Interviewer: The target is a glycosyltransferase from Bacillota, possibly only one domain of it.
Target sequence: MKKILYVTTVSSTVNAFLVPHIKMLINDDNIVDCAFNINKPLDEELMNLGVNSYNIPFSRKPLGIGNIKAFNELIGLQKLKKYDIIHVHTPVAALYVRLLKVIFPQVKIIYTAHGYHFLEGGSKLGWLVYYPIEKVMAKFTDVIININEEDYKITKNKLKPKNCYLINGVGLDLSIYKKLSEEEILEKK
Starting binder sequence: MSKKEILERIEEVAEYALEYIEENVPGRYSRETAEELAAVLAAITGINASREEVLEFLKLVFN

Backbone model:
Amino acid sequence: MKKILYVTTVSSTVNAFLVPHIKMLINDDNIVDCAFNINKPLDEELMNLGVNSYNIPFSRKPLGIGNIKAFNELIGLQKLKKYDIIHVHTPVAALYVRLLKVIFPQVKIIYTAHGYHFLEGGSKLGWLVYYPIEKVMAKFTDVIININEEDYKITKNKLKPKNCYLINGVGLDLSIYKKLSEEEILEKK
Amino acid sequence: MSKKEILERIEEVAEYALEYIEENVPGRYSRETAEELAAVLAAITGINASREEVLEFLKLVFN
Repeated sequence: MKKILYVTTVSSTVNAFLVPHIKMLINDDNIVDCAFNINKPLDEELMNLGVNSYNIPFSRKPLGIGNIKAFNELIGLQKLKKYDIIHVHTPVAALYVRLLKVIFPQVKIIYTAHGYHFLEGGSKLGWLVYYPIEKVMAKFTDVIININEEDYKITKNKLKPKNCYLINGVGLDLSIYKKLSEEEILEKK
Repeated sequence: MSKKEILERIEEVAEYALEYIEENVPGRYSRETAEELAAVLAAITGINASREEVLEFLKLVFN
């Protein structure tokens, strides 16, 4: 049994895409909670399964001081709940979730990257700032999951996280969570 | 701000952040890792944040 926190920037992302993921984890004897900026109530089926949702005031702007309050609230949530695994799916939330590793080095962090901001041909300043951030933050991420081969090649060859996987489509692979549990046993001496 | 000025500001804040890490969590990270963390924290806050706001963020991260 693991305590797992699913994090997105806004709650509607969980409702749209992640309900099957969370149900699968609960059926595998885990406790799953969610943290996000609540723009819609959590899916009713998840609430009936005992999933708690926590409001974290993420702004859509990733840089600047606008997310300091959100980060402080994430810290408080981890201090209170002591999740074993935090799985984050959105770029803004992922920056601050991975930064939690600095404060809580025992927590295992999974980042599912749906696309890298520095690859989308946005502002030239974005490339100069976002790529170095992703490169450093990969060191504070236990698993990066990519959903396409182009991103996976960049993750594997340039970012070089502890573990990376390519998952085709929207599925969740429970073996990734099992591998993290085996790794944790070894690290405990 | 020009790209040059933005990068110079980030570098200035990164030097400040590195000093903070070395003074407040000495030995917790290798020099290389401390430098990398300082650069990321500076990039996150340094463009628009005052020195006082940067310090508040550093305290939050490293408390």
Both the complexes and the binding outcomes discussed here come from computer models, not from laboratory measurements. The first mutation is I10M. What does the old residue do?

Designer: Ile10 is on the binder's first helix, where it only grazes Val129 of the target. The mutation swaps one nonpolar side chain for a longer, more flexible one.

The mutant is predicted to bind about as well as the parent, so the starting design stays the parent. Met10 does rest more firmly against Val129, but elsewhere the binder's Phe62 loses its contact with Val102 while Ile44 gains one with Tyr96. Perhaps the gain and the loss roughly cancel.

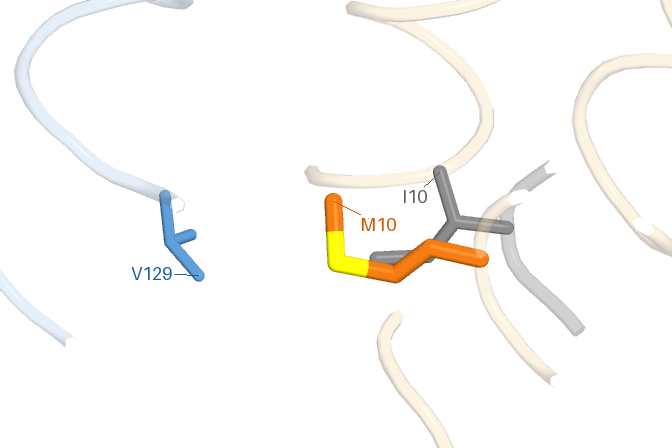
I10M near target residue Val129, with the old side chain in gray, the new one in orange and the target in blue. Throughout, dashed lines are the polar contacts of just the one model drawn; the text follows the consensus of the predictions, so the two can differ.

Interviewer: Staying on that helix, what about I6Y?

Designer: Ile6 sits against Leu125 of the target. Tyrosine is larger and aromatic, and it brings a hydroxyl group to a greasy neighborhood.

This mutant is predicted to bind better than the parent, and I6Y is carried forward. Tyr6 now lies against Leu128 and Val129 instead of Leu125, and the binder's Ile44 also touches Tyr96. A likely reason is size: the broad ring can cover more nonpolar surface than isoleucine does.

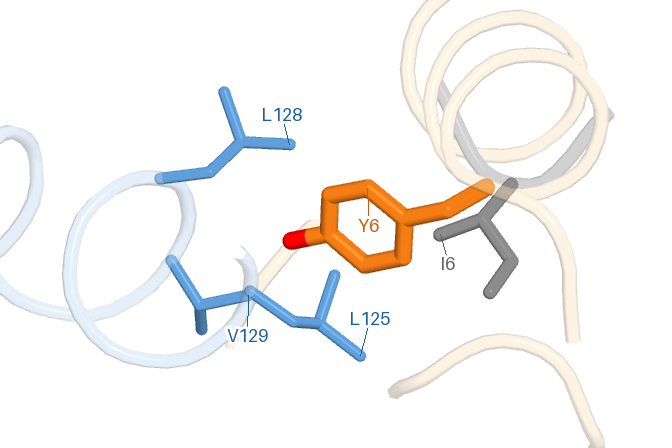
I6Y beside target residues Leu125, Leu128 and Val129.

Interviewer: Now the third helix, with L60A. What is at stake there?

Designer: In the parent, Leu60 lies against Phe71 and Asn72 of the target. Alanine keeps the position nonpolar but removes most of the side chain.

The prediction is worse binding, so the parent keeps its leucine. Ala60 still reaches Phe71 but no longer Asn72, and the neighboring Phe57 of the binder loses its own contact with Phe71. The smaller side chain probably leaves this patch less well filled.

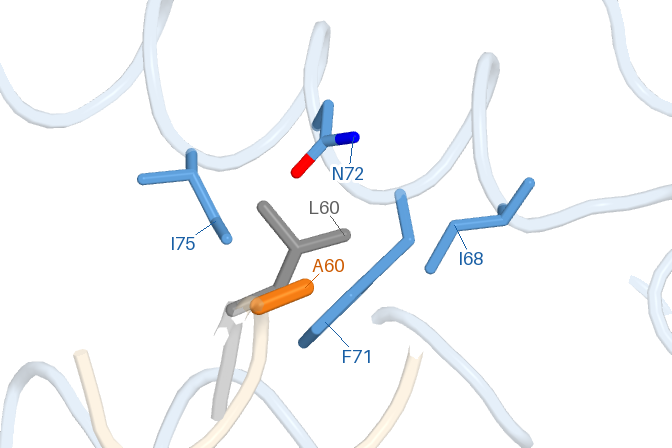
L60A near target residues Ile68, Phe71, Asn72 and Ile75.

Interviewer: Next come four mutations together, all on the second helix: A34K, E36K, L37Y and I44F. What do the old residues touch?

Designer: Ala34 has no lasting contact with the target. Glu36 lies along Val136 and Lys139 and forms a salt bridge with Lys139. Leu37 sits on the target's Phe140. Ile44 touches Tyr96, and its backbone hydrogen-bonds with the backbone of Gly64.

Together they give a mutant predicted to bind much worse than the parent, which stays unchanged. The binder also lands in a different pose. Tyr37 hydrogen-bonds to His114 and touches Ile147, Phe44 meets Pro20 and His21, and neither new lysine has a steady contact. E36K may contribute, since it replaces a partner for Lys139 with a like charge, but the four cannot be separated.

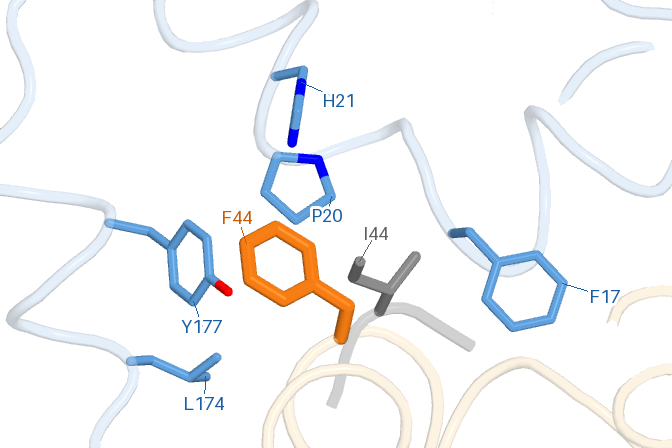
I44F near target residues Phe17, Pro20, His21, Leu174 and Tyr177, with the old binder laid onto the new pose.

Interviewer: Another group of four: L37G, L41H, F57A and L60M. Where do those residues sit?

Designer: All four are nonpolar side chains facing the target. On helix two, Leu37 touches Phe140 and Leu41 touches Leu99. On helix three, Phe57 lies among Ile68, Phe71 and Leu99, while Leu60 covers Phe71 and Asn72.

Binding is predicted to be much worse, and none of the four is kept. The model finds no placement reliable enough to read new contacts from. Three of the changes shrink a nonpolar side chain or make it more polar, so a loss of greasy contact is a reasonable inference, though no single mutation can be blamed.

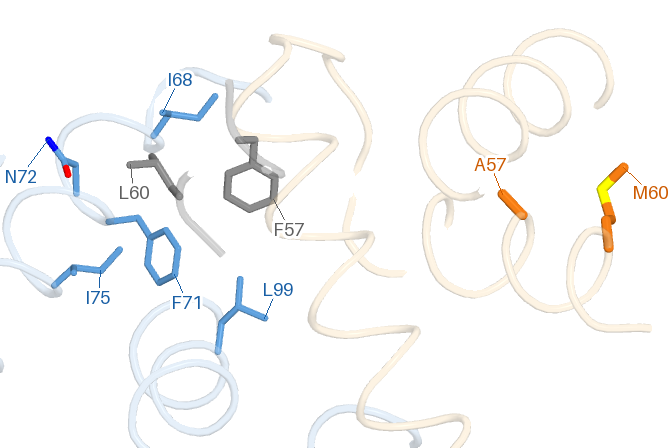
L60M and F57A near target residues Ile68, Phe71, Asn72, Ile75 and Leu99, with the mutant laid onto the parent's pose.

Interviewer: And Y29R, T33F, E36Q and L41P as a set?

Designer: Tyr29, in the loop before helix two, brushes Val102 of the target. Thr33 lightly meets Phe140. Glu36 has its salt bridge with Lys139 and also lies on Val136, and Leu41 touches Leu99.

This mutant, too, is predicted to bind much worse than the parent, which remains as it was. Again the predicted placement is too uncertain to give contacts. Proline is a poor fit inside a helix, so L41P may disturb the helix itself, but the set doesn't show how much each change matters.

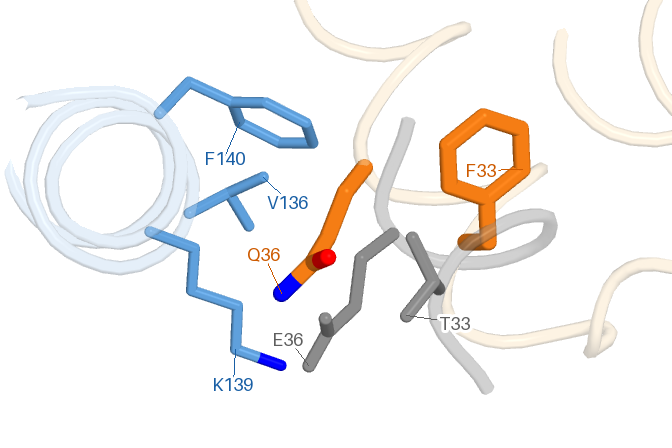
E36Q and T33F near target residues Val136, Lys139 and Phe140, with the mutant laid onto the parent's pose.

Interviewer: What about K3E, E22L, T45L and V54I together?

Designer: Lys3, on helix one, rests on Leu128 and lies close to Lys124 of the target, a like charge. Thr45 lightly touches Gly64 and Ile65. Glu22 and Val54 have no steady contact with the target.

The combination is predicted to bind better than the parent, and all four mutations are carried forward. Glu3 makes light contact with Lys124, Leu125 and Leu128, and Leu45 with Ile65 and Ile68. Oddly, Tyr6 loses its contacts with Leu128 and Val129, and Val61 loses Phe71. Relieving the repulsion near Lys124 may help, but the credit can't be divided.

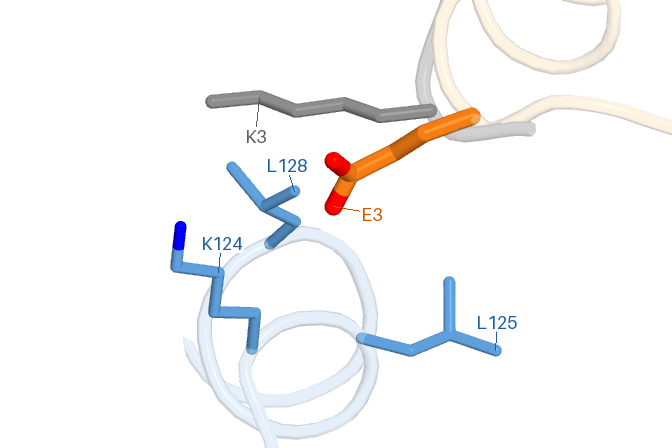
K3E near target residues Lys124, Leu125 and Leu128.

Interviewer: Then E3Q tests that position by itself?

Designer: It does. Glu3 lightly touches Lys124, Leu125 and Leu128. Glutamine is nearly the same size and still polar, but carries no charge.

The mutant is predicted to bind about equally well, so the parent keeps Glu3. Gln3 retains only a light touch on Leu125. The negative charge itself therefore seems to matter little here, which fits a contact that is slight to begin with.

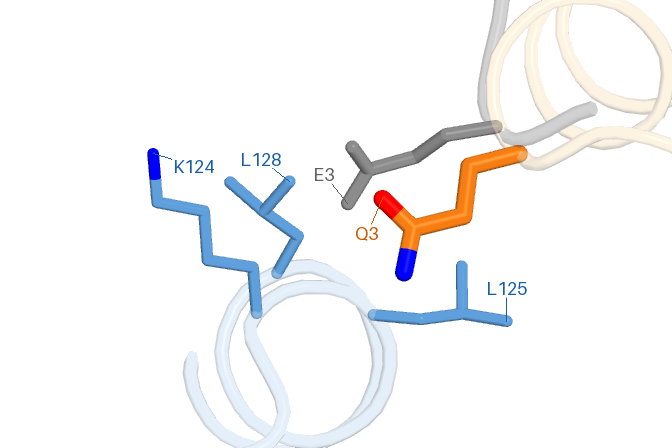
E3Q near target residues Lys124, Leu125 and Leu128.

Interviewer: L41R puts a charge in the middle of helix two. What does it replace?

Designer: It replaces a leucine that touches Leu99 of the target. Arginine is longer and positively charged.

Predicted binding is much worse, and Leu41 stays in the parent. No dependable pose emerges, so there are no new contacts to describe. The likely problem is a charged group placed where a nonpolar side chain had met a nonpolar partner. This time the mutation stands alone, so the result belongs to position 41.

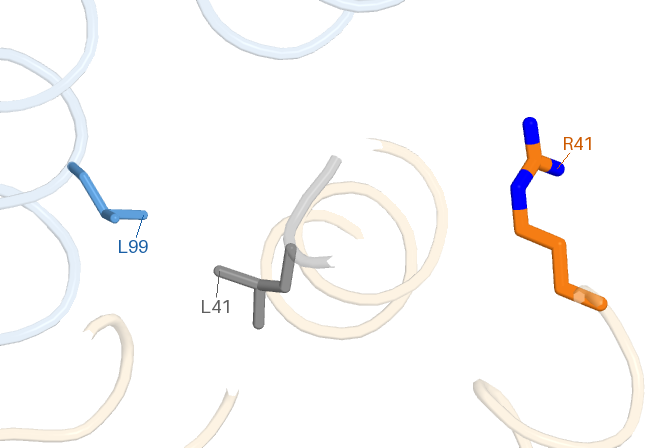
L41R near target residue Leu99, with the mutant laid onto the parent's pose.

Interviewer: And E36T, also by itself?

Designer: Glu36 lies against Val136 and forms a salt bridge with the target's Lys139. Threonine is shorter and uncharged.

The mutant is predicted to bind much worse than the parent, so Glu36 stays. The model again gives no trustworthy placement. Threonine cannot form the salt bridge with Lys139, and that loss is the simplest explanation.

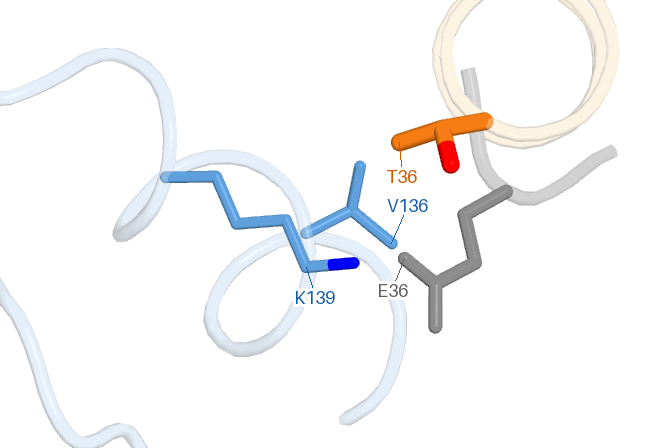
E36T near target residues Val136 and Lys139.

Interviewer: A42G is on the same helix. Does Ala42 touch the target?

Designer: No, it has no steady contact, and neither does the glycine that replaces it. Glycine usually makes a helix more flexible.

Even so, the mutant is predicted to bind better, and A42G joins the parent. The changes appear elsewhere in the binder: Tyr6 reaches Leu125, Leu7 reaches Leu128, and Glu32 forms a salt bridge with Lys139, while Leu41 loses its contact with Leu99. A slight shift of the binder could account for this, but the contacts don't show how glycine would cause it.

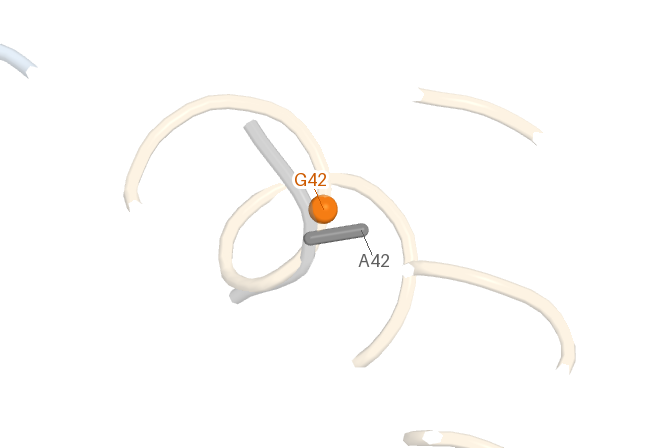
A42G on the binder's second helix, with no target residue close enough to be drawn.

Interviewer: Four more at once: E3K, I44F, I47G and L58V. What are they replacing?

Designer: Glu3 now lies against Leu125. Ile44 touches Leu95 and keeps its backbone hydrogen bond with Gly64. Ile47, in the loop after helix two, covers Leu63. Leu58 has no steady contact with the target.

The outcome is a prediction of much worse binding, and the parent doesn't change. Phe44 keeps the backbone bond and touches more of the target: Leu95, Tyr96, Leu99 and Ile133. But Lys3 and Gly47 hold nothing steadily, Leu7 loses Leu128, and both Glu32 and Glu36 lose contacts with Lys139. Those losses may outweigh what Phe44 gains, though the mutations are not separated.

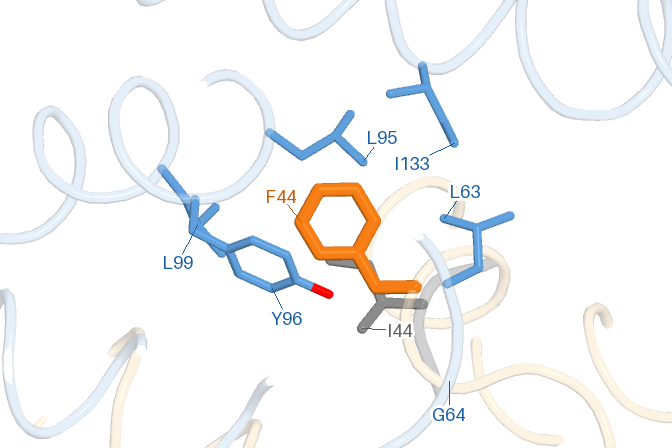
I44F near target residues Leu63, Gly64, Leu95, Tyr96, Leu99 and Ile133.

Interviewer: L37T changes one residue that came up earlier in groups. What does it do?

Designer: Leu37 sits on Phe140 of the target. Threonine is smaller and more polar.

By itself, this mutation is predicted to make binding much worse, so leucine stays. Thr37 touches Val102 instead of Phe140, and Val61 loses both Phe71 and Val102. Tyr29 gains a hydrogen bond to the backbone of Val102, and Glu3 touches Lys124, yet neither rescues the prediction. Losing the greasy contact with Phe140 is the probable cause.

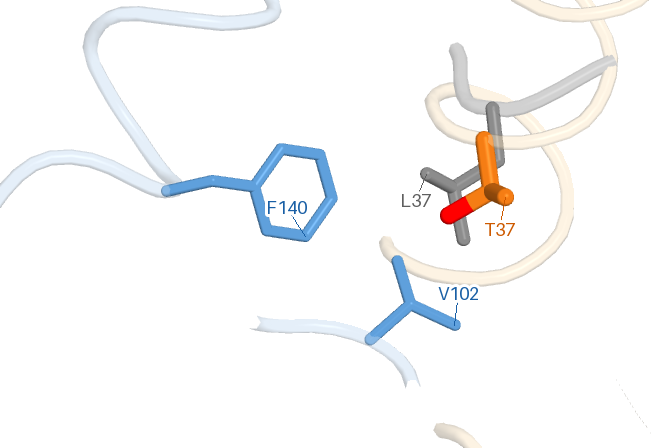
L37T near target residues Val102 and Phe140.

Interviewer: I47M returns to the loop. How different is that?

Designer: It is a mild change. Ile47 covers Leu63 of the target, and methionine is also nonpolar, only longer and more flexible.

The two are predicted to bind about equally, and the parent keeps Ile47. Met47 still covers Leu63 and adds Gly64. Both side chains seem to meet the same nonpolar need.

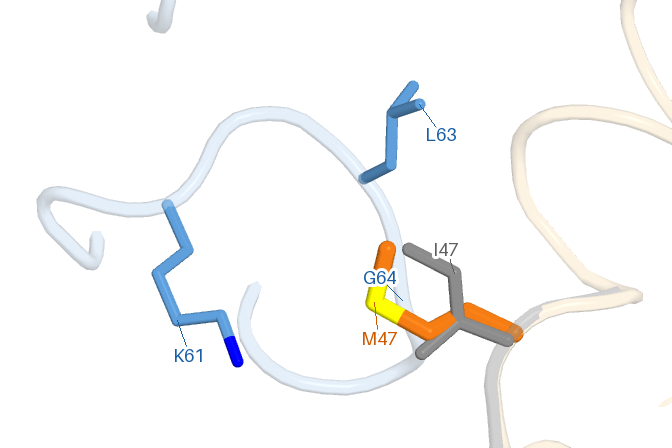
I47M near target residues Lys61, Leu63 and Gly64.

Interviewer: And E32D, L37Q, E53L and L60I together?

Designer: Glu32 forms a salt bridge with Lys139, and Leu37 sits on Phe140. On helix three, Glu53 lies against Ile65, and Leu60 against Asn72 and Ile75.

This mutant is predicted to bind much worse than the parent, and none of it is kept. No reliable pose comes out. L37Q puts a polar group beside Phe140, which fits the result of L37T, but the other three may contribute as well.

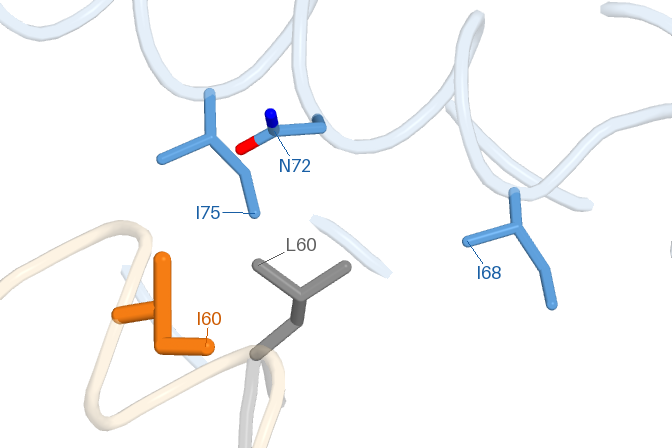
L60I near target residues Ile68, Asn72 and Ile75, with the mutant laid onto the parent's pose.

Interviewer: So which design ends up best?

Designer: The A42G mutant, which also carries I6Y, K3E, E22L, T45L and V54I. It is predicted to bind much better than the starting design.
Final binder sequence: MSEKEYLERIEEVAEYALEYILENVPGRYSRETAEELAAVLGAILGINASREEILEFLKLVFN

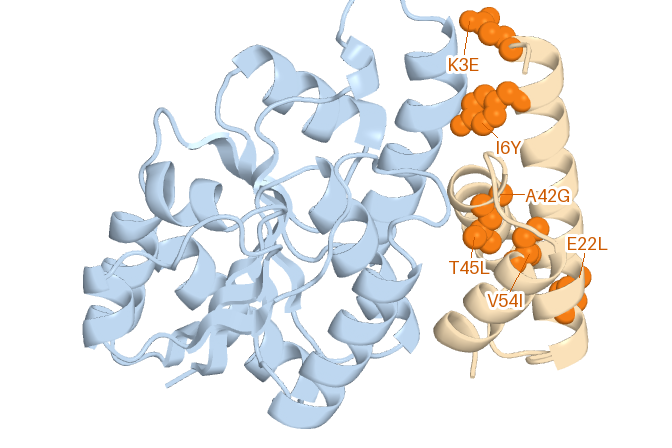
The whole final complex, with the target in pale blue, the binder in pale orange and the side chains that differ from the start as orange spheres.

Interviewer: What does this target want from a binder?

Designer: The predictions favor a mostly nonpolar face with a negative charge at one edge. Leu37 against Phe140 and Leu41 near Leu99 should stay greasy: a single polar or charged replacement at either is costly. Leu60 needs bulk, since alanine is worse; methionine and isoleucine were tried only within groups, so they remain unsettled. Phe57 fills a nonpolar patch, but its importance was never isolated.

Glu36 should keep its charge for Lys139. Position 6 favors a large aromatic such as tyrosine over isoleucine. Positions 10 and 47 accept isoleucine or methionine. At position 3, glutamate and glutamine look equivalent, while lysine near Lys124 is best avoided, though only grouped mutations suggest that.

Phenylalanine at position 44 appears only in groups that fare badly, so it remains an open question. Glycine at position 42 is favored without a clear reason, a reminder that a residue can matter without touching the target.